# A nanobody against an EthD domain: design review

The starting design was a 123-residue nanobody directed at an EthD domain-containing protein from Branchiibius. Every structure and binding outcome here was computed, and none was measured in an assay. Numbering runs sequentially along each chain, not by an antibody scheme.

Target: MHRITVVYEQPTSVDEFEEHYANTHVDLVKSLPGLRRFTTSHPRGLGGEKTPYFVAELWFDDEAALNAALTSPQMAAAGKDAATLPADMTMYLAEVVEQ

Starting nanobody: QVQLQESGGGLVQAGGSLRLSCTTSGLRTRNFIISWFRQAPGEEREFVGAIILRDGSTDYADSVKGRFTISRDNAKNTFYLQMNSLKTEDTAVYYCAAQLEFFALLRRGFYYWGQGTQVTVSS

In silico complex, binder last:
């Protein structure tokens, strides 16, 4: 499986972030072609100094499915919408290996 | 909405200096790259330089490196292009543009463009 991880830093407005993400962004992400799983979390730190505010994880079957999603018009819409969220974000792509 | 507007263009003699401004709104995060492009008549739009908002790093086209400098005013949502040692070849309409880092890394366009400002360098 291949995964996109989106890590959001503390929003400048938590209420605006949560409302927009839940009411608009989730549906845009759900429209991505080949999306198998989509989860979100509010992590808590275990002694770390920097804890992300919010983490989104998106799973795809393989690299080809991931690349098809990345180049899709649905990803363009989701990315443009993410730019309206009041939080800095960092994105990671990874192959997920079962241990 | 992300919006950009250029100002500060005009007529200047070769060897002179000019500072362009790009006033922005709707940049809610540091996930943007602010770029300057230029277009001379009958030519394609050419990259001039960029500033990455995440870390403030800058990059420039070889043709302007050492002569042009991009900066920002943190108290205002304004970006500057300082143009020194101007040449007649620098005559063009100058555009500022914003792009999400995500789309830049994927080599997808999706720029937010300003309307452009004319710079004319006379000999």

CDR1 lay along a target loop and the strand after it. Binder R28 and R30 formed salt bridges with target E16 and D88, and binder N31 and CDR2's R54 hydrogen-bonded to the backbone of target M89. CDR3 covered a helical patch, with F102 against target L70, M75 and M91, and F103 against target A76, G79 and K80.

## Trial 1: N31->G, R108->L, F110->E

With these substitutions included, the binder was predicted to underperform the starting design badly. N31 had bonded to the backbone of target M89, R108 to that of target L70 and S72, and F110 had rested on target A76 and K80. No reliable pose emerged, so the loss could not be traced to one position.

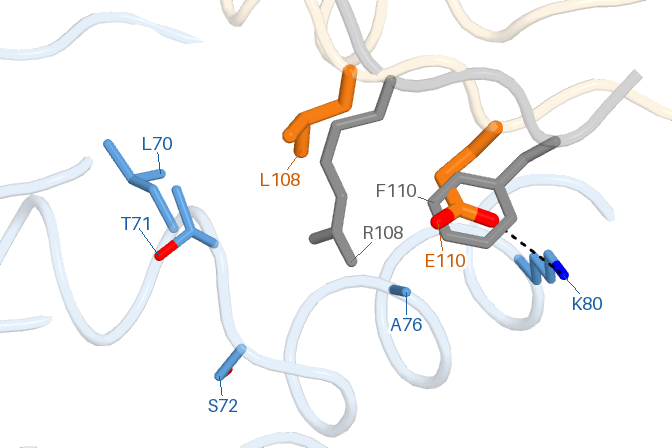
R108->L and F110->E near target L70, S72, A76 and K80, with old side chains gray, new ones orange and target residues blue. Here and below, any dashes link polar atoms that lie close in one sampled model; only those that persist from model to model count as bonds in the text.

## Trial 2: F103->Q, Y112->E

What this pair did, in the model, was reduce binding. F103 had covered target A76, G79 and K80, while Y112 only grazed K80. Neither polar replacement held a contact. Small helix residues leave a shallow surface that plausibly suited a flat ring better than glutamine.

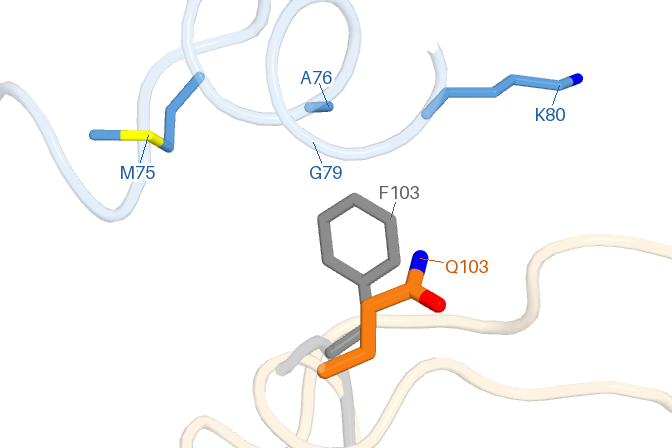
F103->Q beside target A76, G79 and K80.

## Trial 3: R28->G, N31->Q, F103->I

The predicted binding outlook was strongly negative, and the variant had no dependable placement. Glycine removed the charge that had paired with target E16, glutamine lengthened the side chain beside target M89, and isoleucine replaced the ring over the target helix. Any of these could have mattered.

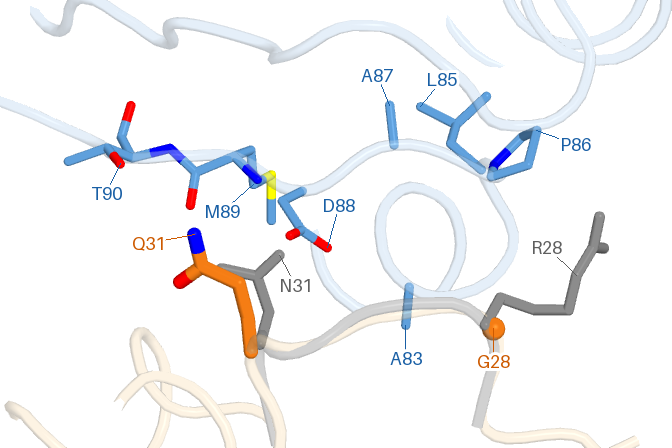
R28->G and N31->Q, laid onto the earlier pose, near target P86, D88 and M89.

## Trial 4: N31->D, F103->Y, Y112->F

This variant's computed affinity probably sank far below the running best's, with no settled pose. The substitutions looked conservative, but aspartate lacks asparagine's side-chain hydrogen-bond donor, which may have mattered at target M89. Tyrosine also added a hydroxyl to the ring that had covered target G79.

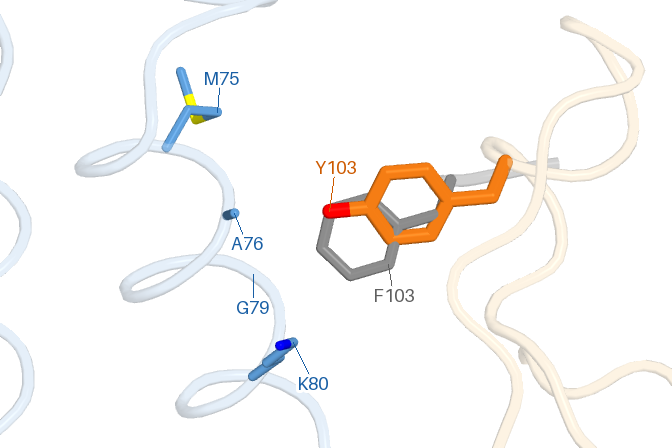
F103->Y, laid onto the earlier pose, near target A76, G79 and K80.

## Trial 5: F102->V, F103->Y, Y112->K

It seemed from the prediction that this variant bound much less strongly than the running best. The model could not place it with confidence. Valine may have been too short to span target L70, M75 and M91 as F102 had, though the other substitutions confounded that reading.

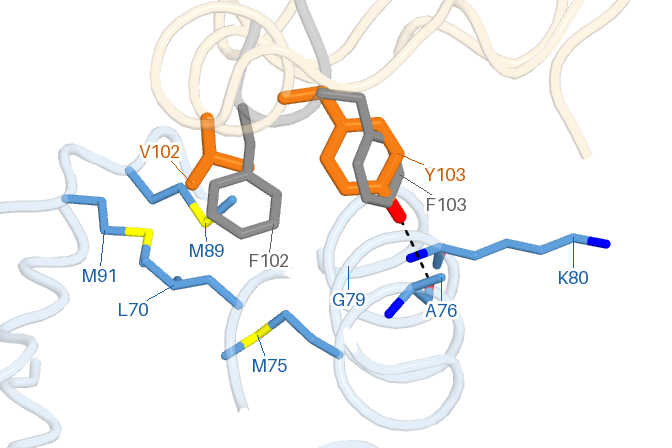
F102->V and F103->Y near target L70, M75, G79 and M91.

## Trial 6: T29->W, R30->N, N31->W

With this trio, the binder was expected to fall far short of the running best. The original residues had followed target A87 to M89 closely. Two tryptophans may have crowded that stretch, and asparagine could not keep the salt bridge to target D88, but no trustworthy pose was available to check.

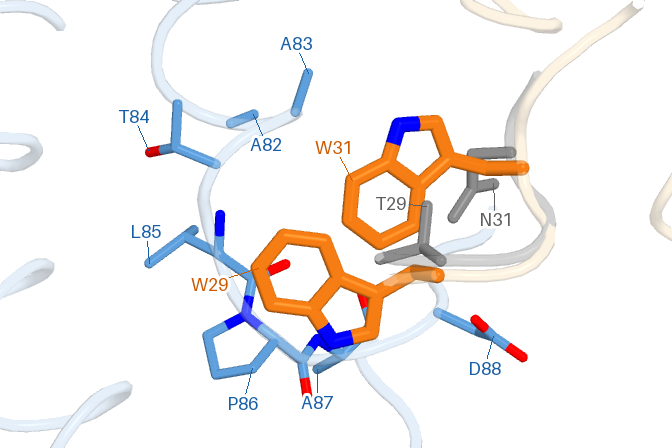
T29->W and N31->W, laid onto the earlier pose, near target A83, A87 and D88.

## Trial 7: R28->T, I52->R

These substitutions lowered predicted binding. T28 hydrogen-bonded to the backbone of target A83 and L85 but gave up the salt bridge to target E16 and the packing on P86. Position 52 in CDR2 made no lasting contact either way, leaving the loss of R28 the likelier cause.

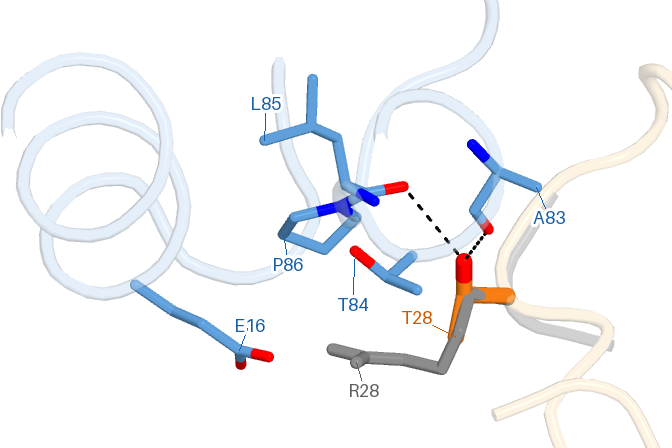
R28->T among target E16, A83, L85 and P86.

## Trial 8: A104->P, F110->S, Y111->A

The modelled outlook was positive, and this became the running best. S110 kept the contact with target A76 but let go of K80, which A111 now brushed. P104 had no steady contact.

The pose shifted: binder T29 traded packing for hydrogen bonds to target A87 and D88, and L100 reached target A82. Proline may have stiffened CDR3 while shedding two rings let it reseat, but no substitution was isolated.

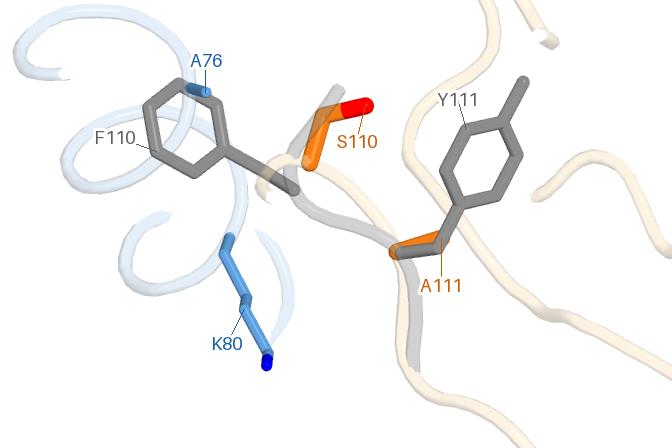
F110->S and Y111->A near target A76 and K80, with the old binder laid onto the new pose.

## Trial 9: R28->T, S110->A

Predicted affinity fell far below that of the new running best, and no convincing pose remained. R28 had still paired with target E16 and lain on P86, while S110 touched target A76. The result was consistent with a need for arginine's reach and charge, though the lost serine hydroxyl could also have contributed.

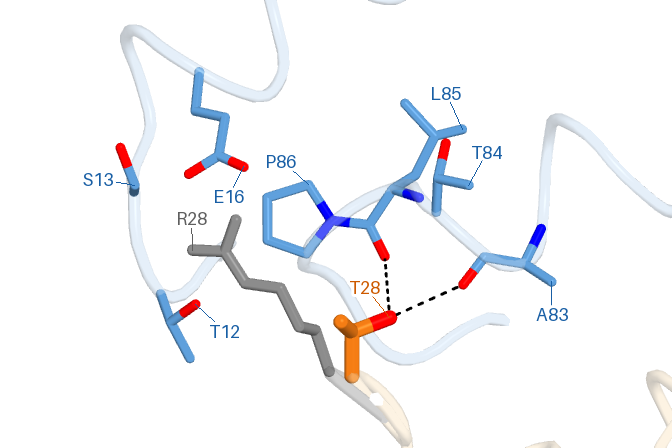
R28->T near target E16, T84 and P86.

## Trial 10: F32->Y, R54->G, Y112->L

This variant appeared to bind far more weakly in the model, which left its position unresolved. F32 had rested on target A83, and R54 had already lost steady contact. In the shifted pose, Y112 packed on target K80 and bonded to its backbone, a bond leucine's side chain cannot make.

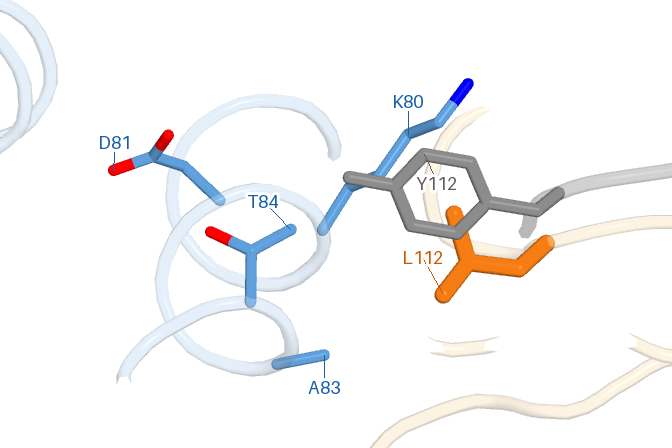
Y112->L near target K80, A83 and T84.

## Trial 11: L100->I, G109->N

With this pair, the binder was predicted to trail the running best by a wide margin. L100 had packed against target G79, A82, A83 and M89, whereas isoleucine reached only A82. N109, like glycine, skimmed the target helix, and binder R107 lost its bond to target L70. Isoleucine's branch near the backbone probably fitted the site poorly.

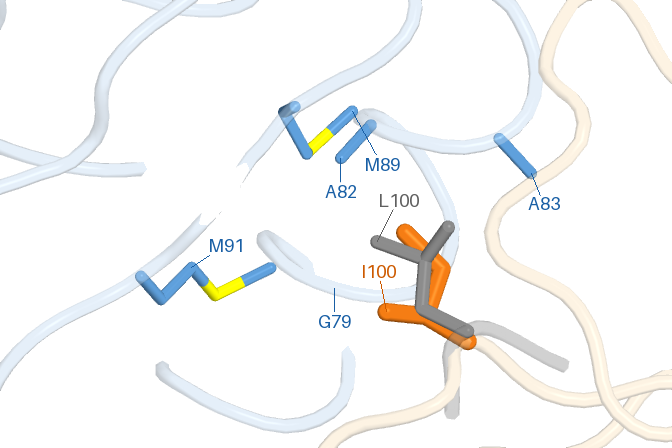
L100->I among target G79, A82, A83 and M89.

## Trial 12: T29->V, F32->I, F102->L

What these substitutions did was cut predicted binding sharply, leaving no credible pose. Valine matches threonine's shape but lacks the hydroxyl that probably bonded to target A87 and D88. The others removed rings from target A83 and from the M89 to M91 strand, where F102 now sat.

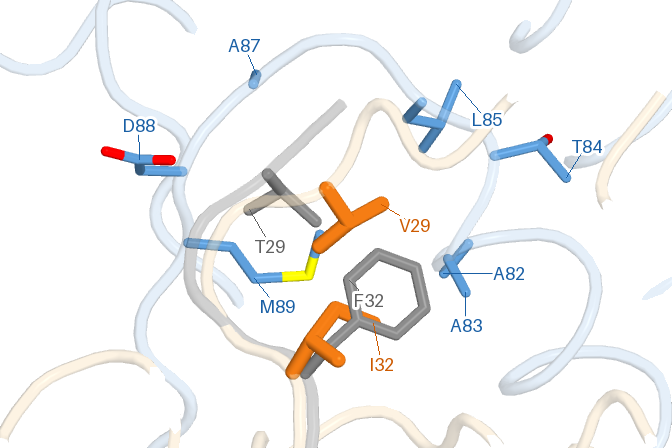
T29->V and F32->I, laid onto the earlier pose, near target A83, A87 and D88.

## Trial 13: F32->V, G109->E

The computed outlook was favorable, and both substitutions were carried forward. V32 only grazed target A83, and E109 stayed marginal at target A76 and K80. The gains came nearby: binder R28 formed a backbone-to-backbone bond with target A83 and packed on T84, while T29 packed on A83. Valine may have let CDR1 settle closer, though it was not tested alone.

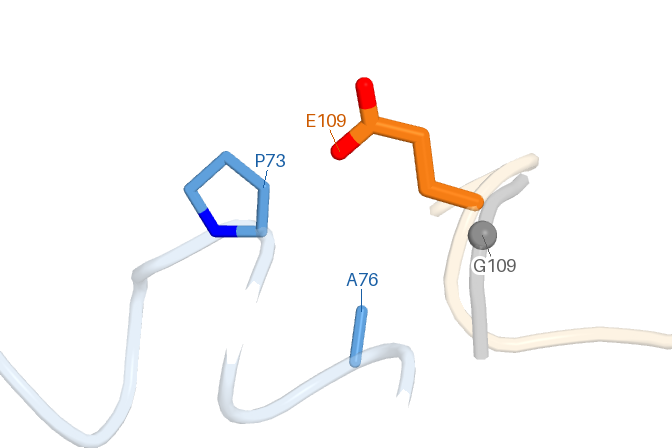
G109->E near target P73 and A76.

## Trial 14: R28->T, R107->P, E109->G

The variant's predicted affinity dropped well below the running best's. T28 bonded to the target backbone from A83 to L85, but again gave up the salt bridge to E16. P107 touched target A76 where arginine had touched T71, and G109 remained marginal. The extra backbone bonds apparently did not offset the losses.

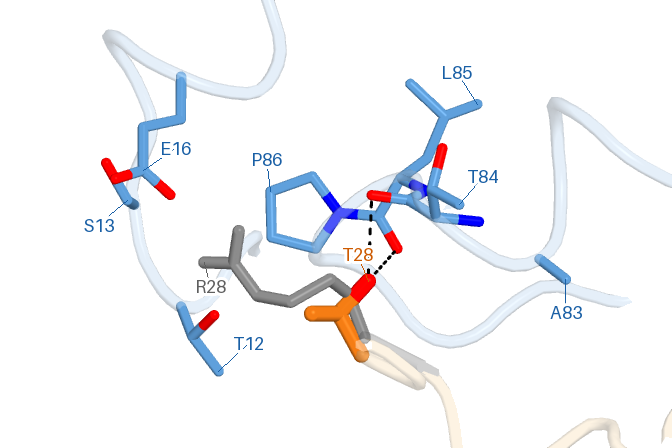
R28->T among target E16, A83, T84 and L85.

## Trial 15: R30->I, F102->M, Y112->Q

The model suggested much weaker binding. I30 kept its backbone bond and packing at target D88 but lost the salt bridge. M102 touched target M89 and M91 but not T90, and Q112 bonded to target K80 itself instead of its backbone. Binder R28 also lost its bond to target A83, so the interface seemed to loosen in several places.

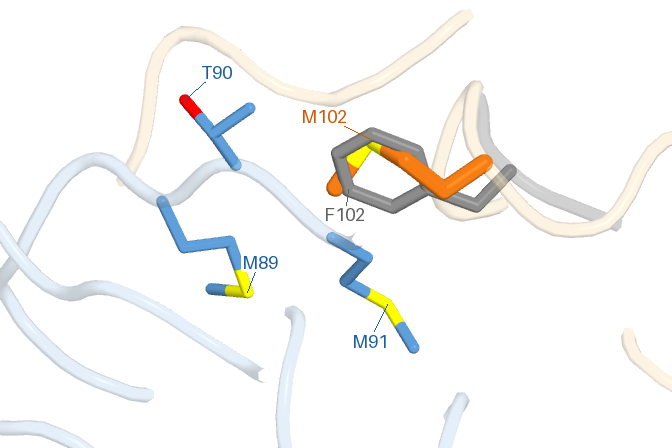
F102->M against target M89, T90 and M91.

## Trial 16: G26->M, F103->M, A111->T

With these included, the binder was expected to do far worse than the running best. M103 kept target M75 but left G79, while positions 26 and 111 stayed at the fringe. Binder R28 lost its bond to target A83, and T29 slipped off target M89. These modest changes did not fully explain so large a drop.

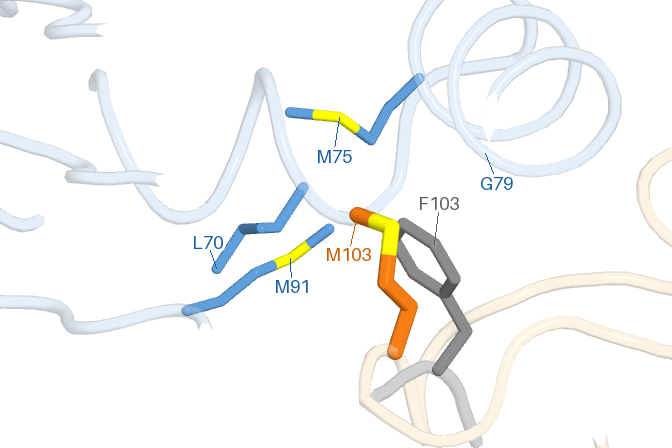
F103->M near target M75, G79 and M91.

## Trial 17: R107->F, E109->D

This pair left predicted binding about as it was and was not adopted. F107 kept arginine's packing on target T71 and added A76, while D109 remained peripheral. That edge of the site seemed to accept either an aromatic or a long charged residue.

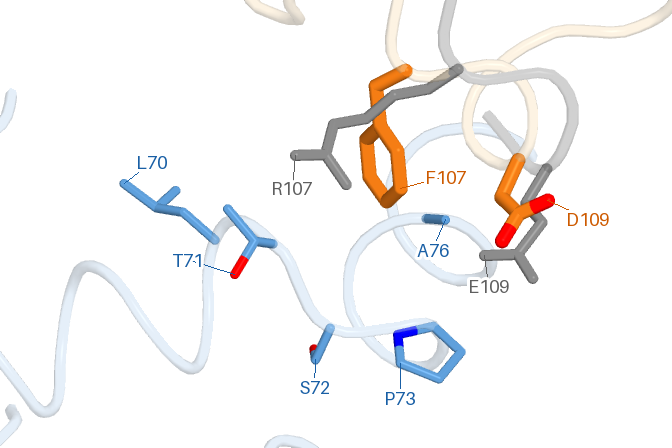
R107->F and E109->D near target T71 and A76.

## Trial 18: L100->F, F102->L, Y112->G

The predicted outlook was decidedly negative. F100 extended leucine's contacts with target G79 and A83 to A82, M89 and M91. However, L102 kept only M91 of the target strand, and G112 abandoned target K80. Broader packing at one position apparently could not repay the removal of two aromatic contacts.

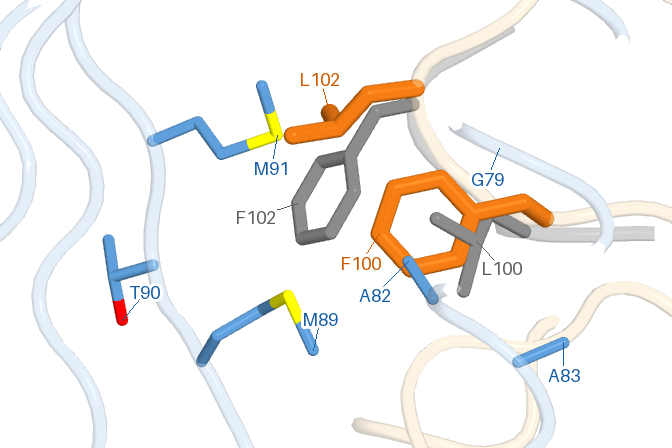
L100->F and F102->L near target G79, A83, M89 and M91.

## Trial 19: R54->K, L105->F, R108->E

Modelled affinity probably rose above the running best's, and all three substitutions were kept. L105 had made no steady contact, but F105 packed on target M75, G79 and M91. Binder F103 ceded target M75, and P104 gained target L70. Positions 54 and 108 had no stable contacts before or after, so the new ring was the likeliest contributor, though not an isolated one.

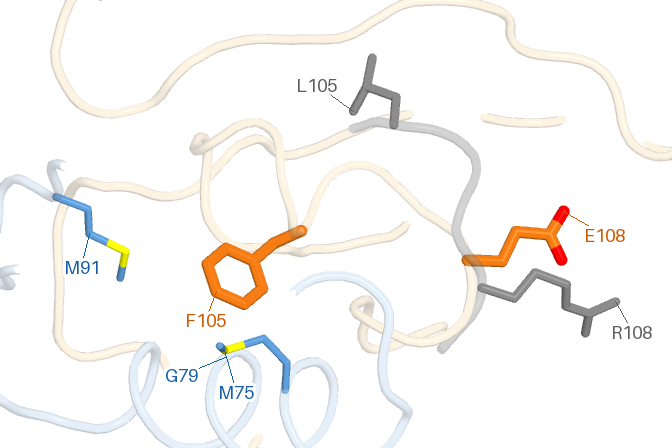
L105->F and R108->E, with target M75, G79 and M91 and the old binder laid onto the new pose.

## The overall best design

The best design combined the substitutions of trials 8, 13 and 19. It had a confidently modelled interface and was predicted to bind far better than the start.

Final nanobody: QVQLQESGGGLVQAGGSLRLSCTTSGLRTRNVIISWFRQAPGEEREFVGAIILKDGSTDYADSVKGRFTISRDNAKNTFYLQMNSLKTEDTAVYYCAAQLEFFPFLREESAYWGQGTQVTVSS

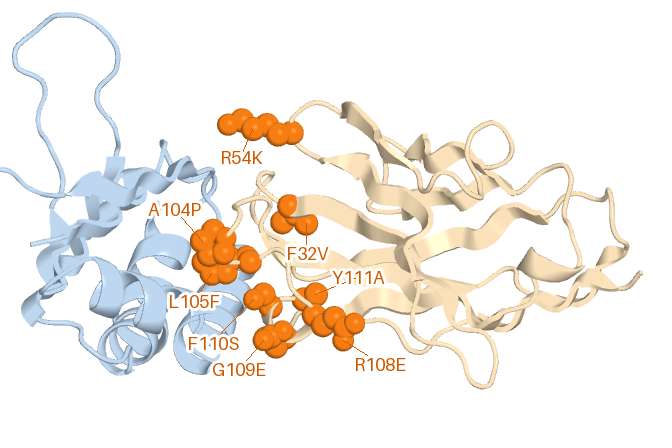
The final complex, with the target pale blue, the binder pale orange and side chains that differ from the start as orange spheres.

## What this target wants

In CDR1, the predictions favored arginines at 28 and 30 to pair with target E16 and D88, threonine at 29 to hydrogen-bond to target A87 and D88, and asparagine at 31 for the backbone of target M89. A small valine at 32 accompanied closer contact with target A83.

In CDR3, they favored leucine at 100 over target G79 and A83, phenylalanine at 102 on target M89 to M91, and another phenylalanine at 105 on target M75, G79 and M91. Tyrosine at 112 held target K80. P104, S110 and A111 arrived together with the favored pose, and R107 ended up bonded to the backbone of target L70 to S72, although an aromatic had earlier been tolerated there.

The predictions argued against shortening R28, removing the charge at 30, crowding CDR1, putting isoleucine at 100, or replacing N31, F102, F103 or Y112. Because every trial combined substitutions, these are patterns across variants and not single-residue effects.